Q: The target is a bacterial NIPSNAP domain-containing protein: MENKVQEILIYKLKENTGHEFHKIMTEESVPLHKRKGLKIIYCAKSLHDVDSYCLIREFDSLEQLERSQEKFYSDDDWVNGPREKIVSLIVSSSRFISKKGFMS

The starting minibinder is: PPSIFAFFAIALAAEVETEEELYENPAAIKLAGKMMIVAGILKGYSEEEIMDEFKENFPNASEELVEEIEEILEEAEEEGEVSTDTTTEV

This is the structural model for those sequences.
Amino acid sequence: MENKVQEILIYKLKENTGHEFHKIMTEESVPLHKRKGLKIIYCAKSLHDVDSYCLIREFDSLEQLERSQEKFYSDDDWVNGPREKIVSLIVSSSRFISKKGFMS
Amino acid sequence: PPSIFAFFAIALAAEVETEEELYENPAAIKLAGKMMIVAGILKGYSEEEIMDEFKENFPNASEELVEEIEEILEEAEEEGEVSTDTTTEV
């Protein structure tokens, strides 16, 4: 794979929920991603906006991104695990996909 | 302050141990600039707005680095795929 695909997500969270969101990310979502073979290269709260959060994931291709995420978000371990808790904190999200390893 | 600034955390994690070092390290400034570009594009800011904010936050960045950031911004707008308020989950 000469050029990996990077998915950069920026979330706006409900007021004053950044710590709770990050806790669920580090304790539940990130470990689940690892168990299912998805690569998170960065996730953190903003240093300057307590209600913003960044997640960066990496995939071998756009096709792998689509298939991996369809499988992950339909998995019982996600659906019956952290999904309701973590999604309830999100006001909005936006996504930037780079096919040239923009953040490397 | 603009939400673009919200994403310096990745530059701090990747290139520097302190926020003070960010302002003195060209590699860290470049990474911060990439994040400001992405955040700005996602929020619908113009190229001018993104570059003005970059220069405001990094007034000592060399002319060469500013030009490099401008080139990166143009490339990001040409090749990046943007989705807002999408079904993307965490």

A: All structures and binding outcomes here are computed predictions, not laboratory measurements.

Q: What do the binder substitutions Ala9Tyr, Ala13Phe and Val82Ser do? Loop residue Ala9 touches target Leu47, Ala13 has no steady partner, and strand residue Val82 meets target Phe96.

A: The modelled interaction gets weaker, so the start remains the parent. These positions keep their partners, but binder Ala76 loses target Phe96. Polar serine may suit that aromatic ring less than valine does.

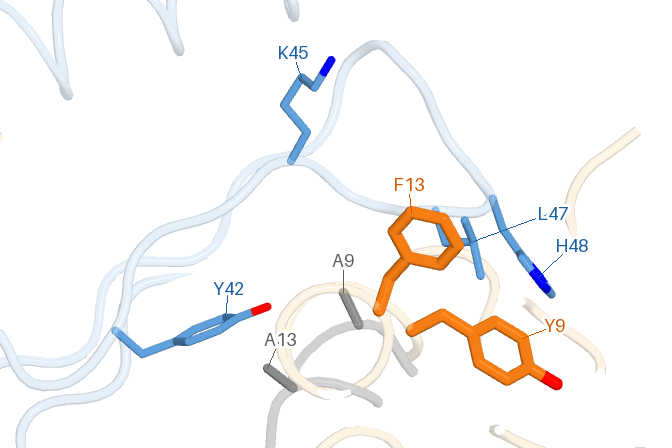
Ala9Tyr and Ala13Phe near target Tyr42 and Leu47, with old side chains gray, new ones orange and target residues blue. Each close-up shows one of several predicted models, with close polar atoms joined by dashes; the discussion ignores those that don't recur across predictions.

Q: And Ile72Ala with Glu81Ile? Helical Ile72 rests on target Phe102, while Glu81 pairs backbones with target Ile97.

A: This design comes out ahead in the prediction and becomes the parent. Ala72 only grazes Phe102. Ile81 keeps the pairing and reaches target Leu62, a hydrophobic contact that may explain the gain.

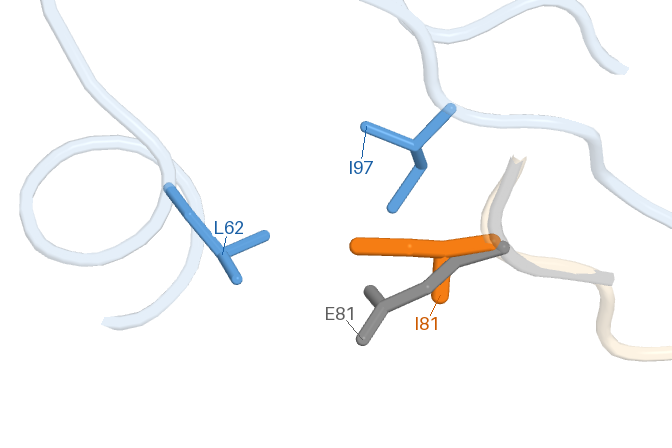
Glu81Ile with target Leu62 and Ile97.

Q: What about helix substitutions Ala39Val and Glu79Leu? The old residues brush target Ile10 and Ile97, respectively.

A: The prediction hardly moves, and neither is kept. Val39 packs against Ile10, but Leu79 stays peripheral.

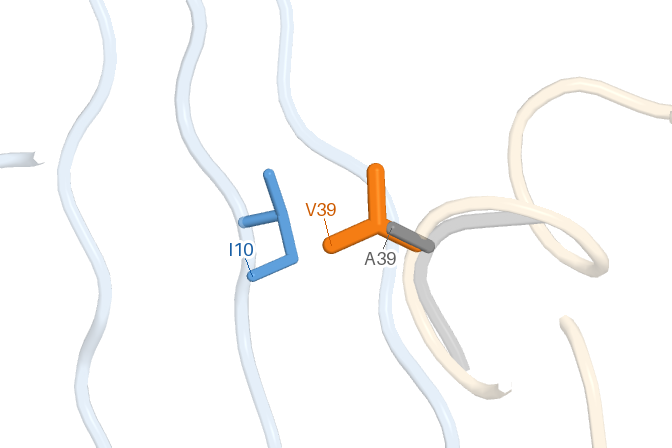
Ala39Val with target Ile10.

Q: Phe7 lies against target His48, and Ser83 pairs backbones with target Arg95. How do Phe7Tyr and Ser83Glu fare?

A: They draw level with the parent, which stays. Tyr7 retains His48, Glu83 adds a salt bridge to Arg95, and the backbone pairing extends. Binder Val90 loses target Met25 and Ile86, possibly offsetting this.

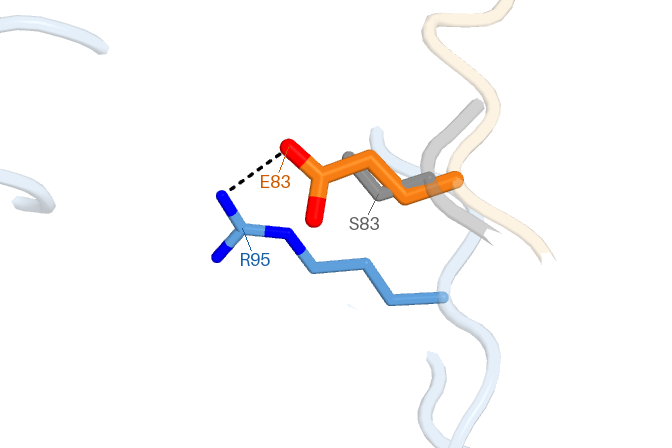
Ser83Glu with target Arg95.

Q: What about Phe8Leu, Leu42Lys and Ile81His? Phe8 touches target Tyr42, Ser46 and Cys54; Leu42 covers target Ile10 and Ser94 through Phe96; Ile81 meets target Leu62 and Ile97.

A: The modelled interaction gets far weaker, with no reliable placement for the binder. Three hydrophobic contacts change together, though burying lysine's charge at binder position 42 is a plausible cost.

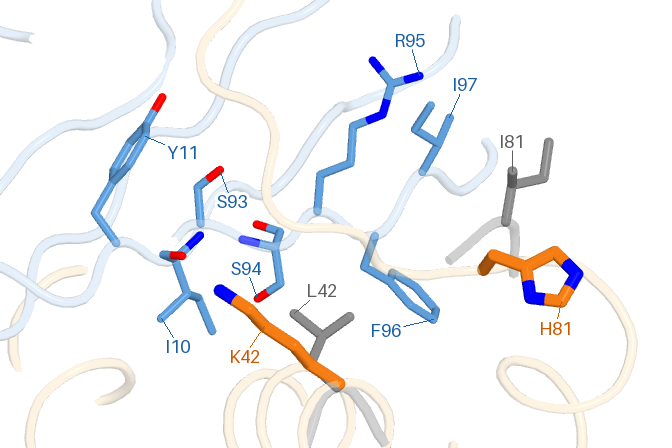
Leu42Lys and Ile81His laid onto the parent's pose, near target Ile10, Phe96 and Ile97.

Q: And Phe7Tyr, Asp85Asn and Glu89Ile? Phe7 touches target His48, and Asp85 skims target Ser93. In the binder's tail, Glu89 hydrogen-bonds to target Tyr73 and Trp78 and forms a salt bridge with target Arg83.

A: Predicted binding is about the same, so the parent stays. Asn85 pairs backbones with Ser93, while Tyr7 and Ile89 make only glancing contacts. Glu89's polar bonds appear dispensable.

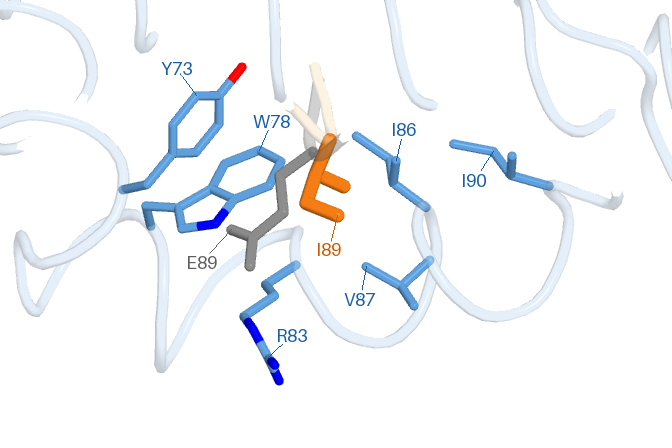
Glu89Ile near target Tyr73, Trp78 and Arg83.

Q: What of Ile4Tyr, Thr87Ile and Val90Trp? Ile4 contacts target Ser46 and Asp49, Thr87 grazes target Ser93, and Val90 nestles among target Tyr11, Phe21, Met25 and Ile86.

A: The prediction is level, and none carries forward. Tyr4 and Ile87 make little contact. Trp90 keeps Tyr11 and packs against target Leu9, Leu55, Arg57, Tyr73 and Trp78, apparently trading one set of contacts for another.

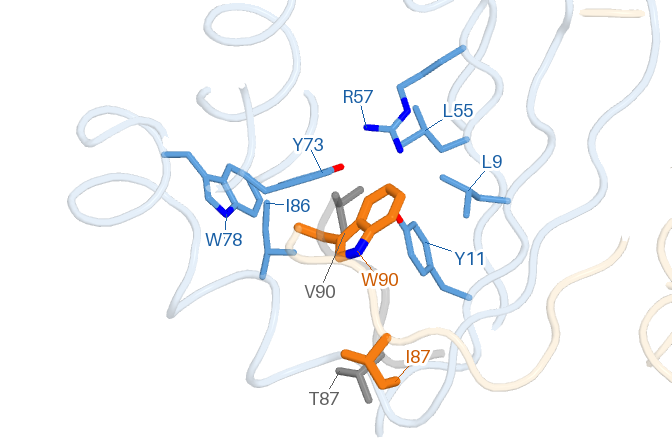
Val90Trp and Thr87Ile near target Tyr11, Tyr73 and Trp78.

Q: Lys34, in the binder's second helix, lies along target Phe102 and Met103 and hydrogen-bonds to the backbone of target Phe102 and Ser104. What if Lys34Met accompanies Val90Phe, in that pocket by target Tyr11?

A: The design falls far behind in the prediction, without a dependable pose. Methionine lacks the amine for those bonds. Since tryptophan is tolerated at position 90, Lys34Met seems the likelier cause.

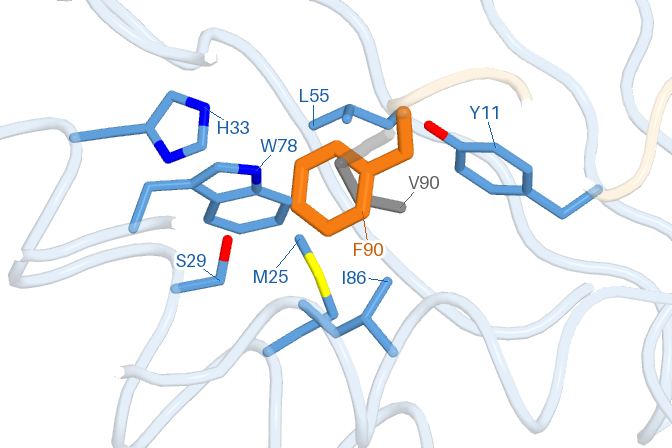
Val90Phe near target Tyr11, Met25 and Ile86.

Q: How about Ala39Ile, Ile41Phe and Glu75Asp? These helix residues brush target Ile10, touch target Phe96 and lean on target Phe102, respectively.

A: The modelled interaction weakens. Ile39 still only skims Ile10 and Phe41 keeps Phe96, but Asp75 loses Phe102. Its shorter reach may contribute, as may crowding from the larger residues.

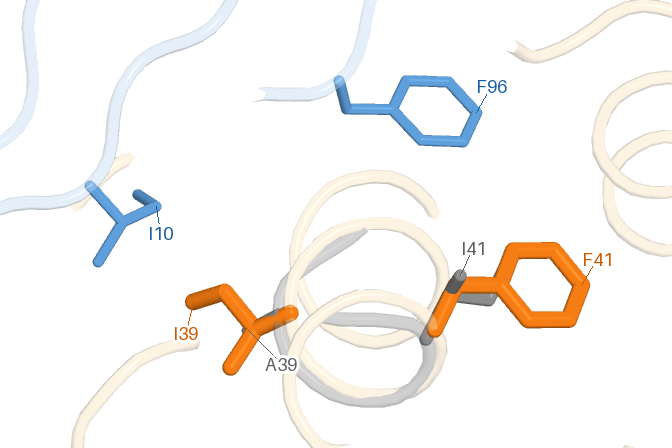
Ile41Phe and Ala39Ile with target Ile10 and Phe96.

Q: And Ala9Leu with Lys34Trp? Ala9 grazes target Tyr42, and Lys34 holds the target's C-terminal backbone.

A: Predicted binding is much weaker, and no pose is trustworthy. A bulky, uncharged ring probably cannot replace lysine's hydrogen bonds, though Leu9 could also matter.

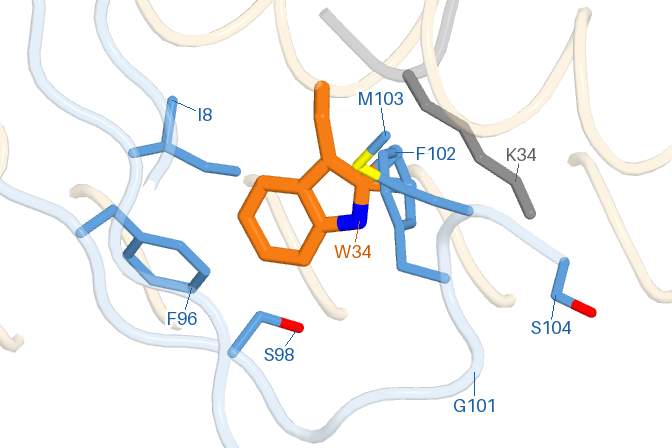
Lys34Trp near target Phe102, Met103 and Ser104.

Q: What do Leu12Met, Leu42Phe and Ala72Ser do? Leu12 touches target Tyr42, Leu42 covers target Ile10 and Ser94 through Phe96, and Ala72 brushes target Phe102.

A: They come out far behind in the prediction. All three keep their partners, so the contacts leave the drop unexplained. Phe42 might fit less comfortably than leucine.

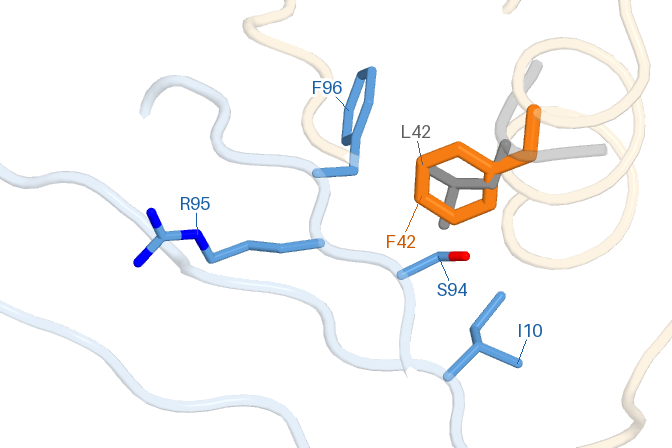
Leu42Phe with target Ile10, Ser94, Arg95 and Phe96.

Q: What about Lys30Val with Glu89Ile? Lys30 skims target Ser104, and Glu89 bonds to target Tyr73, Trp78 and Arg83.

A: The modelled interaction holds steady, and the parent stays. Val30 has no lasting partner, while Ile89 moves to target Leu9, suggesting an adaptable tail.

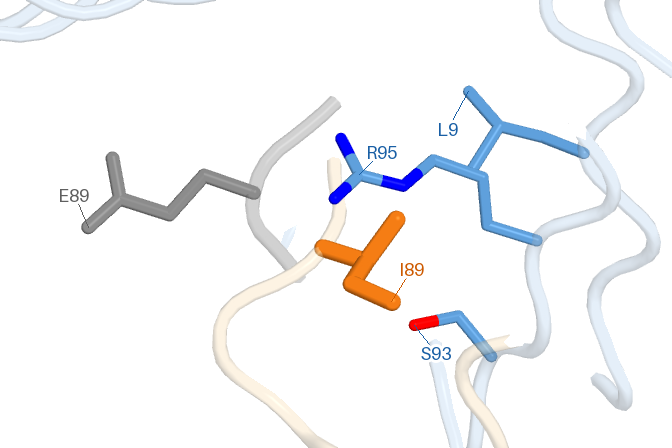
Glu89Ile near target Leu9, Ser93 and Arg95, with the old binder laid onto the new pose.

Q: And Leu42Val, Gly80Glu and Asp85Glu? Leu42 spans target Ile10 to Phe96, Gly80 brushes target Phe96 and Ile97, and Asp85 grazes target Ser93.

A: This design trails the parent in the prediction. Glu85 gains a salt bridge to target Arg95, but Val42 loses Ile10 and Arg95, and binder Ile81 loses its backbone pairing. Valine may be too short, and replacing flexible Gly80 may strain the loop entering the strand.

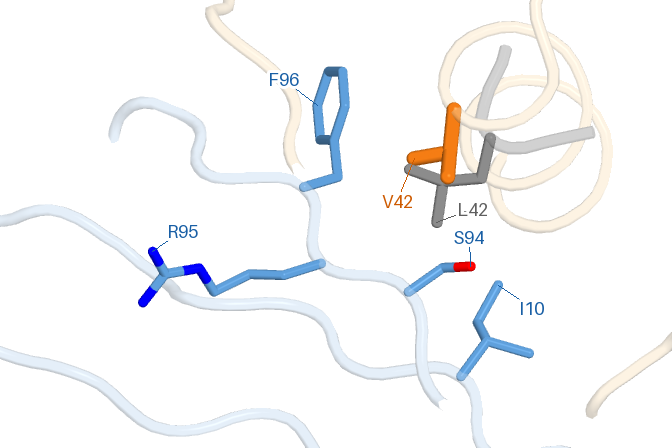
Leu42Val with target Ile10, Ser94, Arg95 and Phe96.

Q: How do Lys34Tyr, Val38Gln and Ala72Ile fare? Lys34 bonds to target Phe102 and Ser104, Val38 sits on target Ile8 and Phe96, and Ala72 skims Phe102.

A: The modelled interaction gets far weaker, with no settled pose. Ile72 merely restores the starting residue, so suspicion falls on losing lysine and putting polar glutamine on a hydrophobic patch.

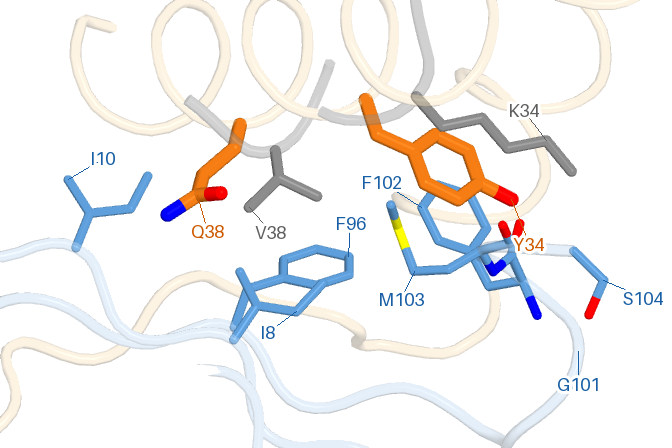
Lys34Tyr and Val38Gln laid onto the parent's pose, near target Ile8, Phe96 and Phe102.

Q: What of Ser3Ile and Glu89Gln? Ser3 has no steady partner, and Glu89 bonds to target Tyr73, Trp78 and Arg83.

A: They tie with the parent in the prediction and are not kept. Ile3 finds no partner, and Gln89's backbone bonds to target Tyr11. The charge at position 89 again looks optional.

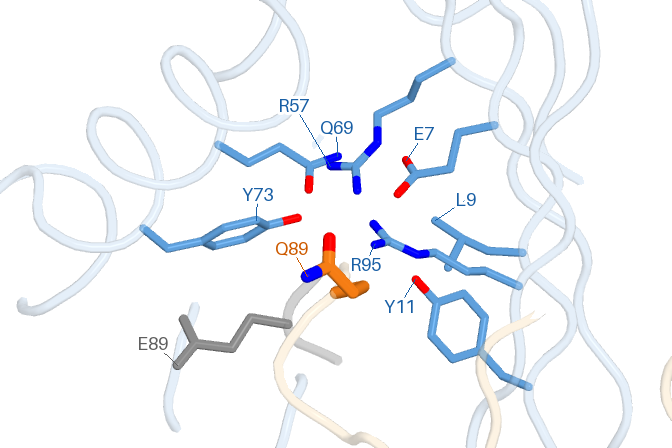
Glu89Gln near target Tyr11, Arg57 and Tyr73.

Q: And Lys34Met with Val38Phe? Lys34 grips the target's C-terminal backbone, and Val38 meets target Ile8 and Phe96.

A: The design lands far behind in the prediction, its placement uncertain. Phe38 may crowd the patch, but every design lacking Lys34 loses its pose, which points to the lysine without isolating it.

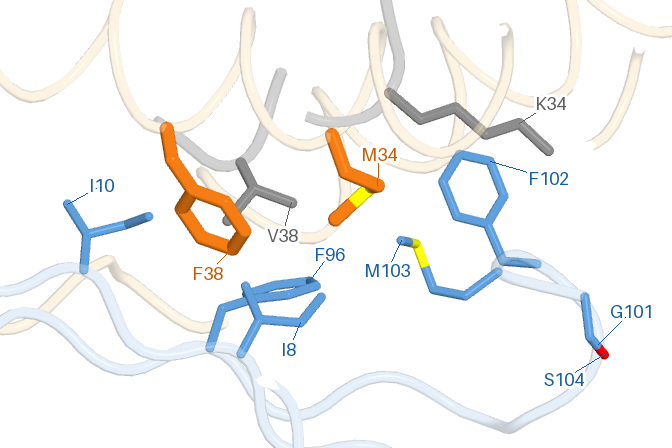
Lys34Met and Val38Phe laid onto the parent's pose, near target Ile8, Phe96 and Phe102.

Q: What about Ser83Glu with Glu89Ile? Ser83 pairs with target Arg95, and Glu89 bonds to target Tyr73, Trp78 and Arg83.

A: The modelled interaction gets stronger, making this the parent. Glu83 forms a salt bridge with Arg95, Ile89 packs against Arg95 and target Leu9, and binder Asp85 and Thr86 pair backbones with target Ser93. Neither substitution brings a gain in its earlier designs, so they may cooperate around Arg95.

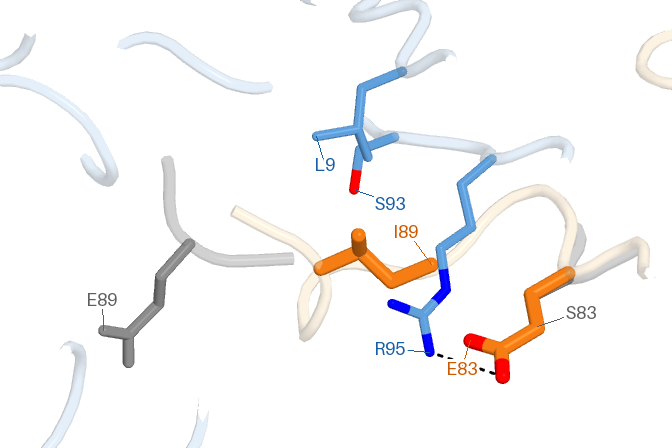
Glu89Ile and Ser83Glu near target Leu9, Ser93 and Arg95, with the old binder laid onto the new pose.

Q: And Ile10Pro, Glu19Ile and Ala39Gln? The old residues only brush target Leu47, His48 and Ile10, respectively.

A: They come out ahead in the prediction and form the new parent. Pro10 packs against target Tyr42, Ile56 and Met103, Ile19 against His48, and Gln39 against target Ile10. Binder Phe7 also pairs backbones with Leu47. Proline may stiffen the loop into a useful shape, though the credit cannot be divided.

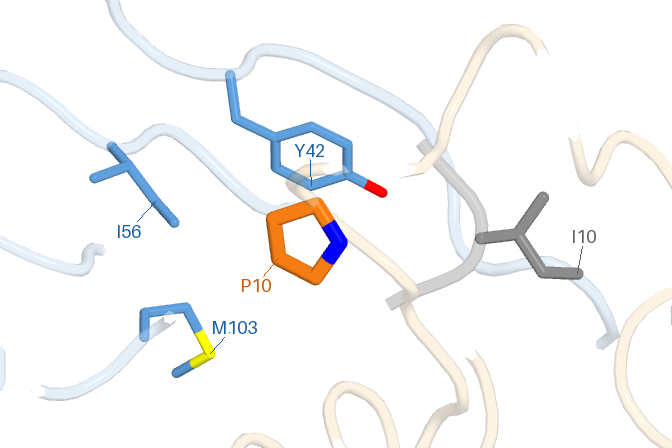
Ile10Pro with target Tyr42, Ile56 and Met103, with the old binder laid onto the new pose.

Q: What do Phe5Tyr, Leu31Met and Met35Asn do? Phe5 grazes target His48, Leu31 touches target Met103 and Ser104, and Met35 reaches target Ile8, Cys54 and Met103.

A: Predicted binding gets much weaker. Tyr5 and Met31 keep their partners, but Asn35 retains only a slight touch on Met103. Short, polar asparagine probably leaves this hydrophobic site unfilled.

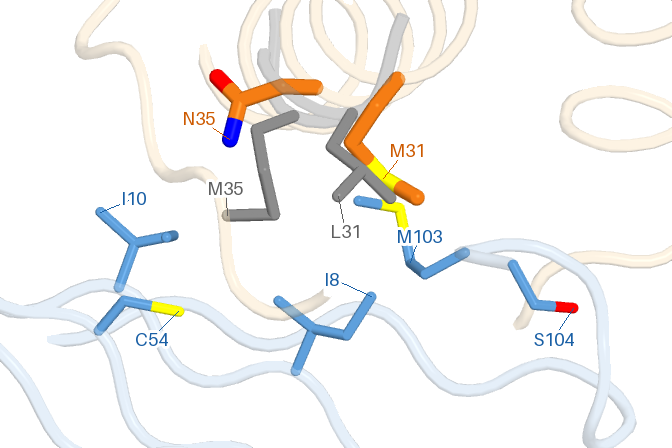
Met35Asn and Leu31Met near target Ile8, Cys54 and Met103.

Q: Which design is best overall?

A: The one carrying Ile10Pro, Glu19Ile, Ala39Gln, Ile72Ala, Glu81Ile, Ser83Glu and Glu89Ile. It is predicted, with a confident interface, to bind far better than the start: PPSIFAFFAPALAAEVETIEELYENPAAIKLAGKMMIVQGILKGYSEEEIMDEFKENFPNASEELVEEIEEALEEAEEEGIVETDTTTIV

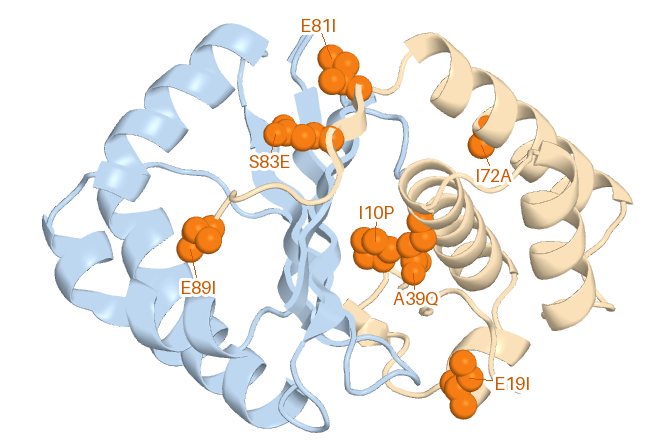
The final complex, with the target pale blue, the binder pale orange and side chains differing from the start as orange spheres.

Q: What does this target want from a binder?

A: The predictions favor a helix with binder Lys34 bonding to the target's C-terminal backbone, and with nonpolar Met35, Val38, Ile41 and Leu42 covering the surface around target Ile8, Phe96 and Met103. Beside it, they favor a strand pairing with target Ser93 through Ile97, with hydrophobic Ile81 on target Leu62 and acidic Glu83 at target Arg95, accompanied by Ile89. Binder Phe8, Pro10 and Ile19 add nonpolar packing around target Tyr42 and His48, while the tail tolerates varied side chains.

The predictions argue against replacing Lys34, putting polar residues at binder positions 35, 38 or 42, or resizing Val38 or Leu42, although each of these changes appears only alongside others.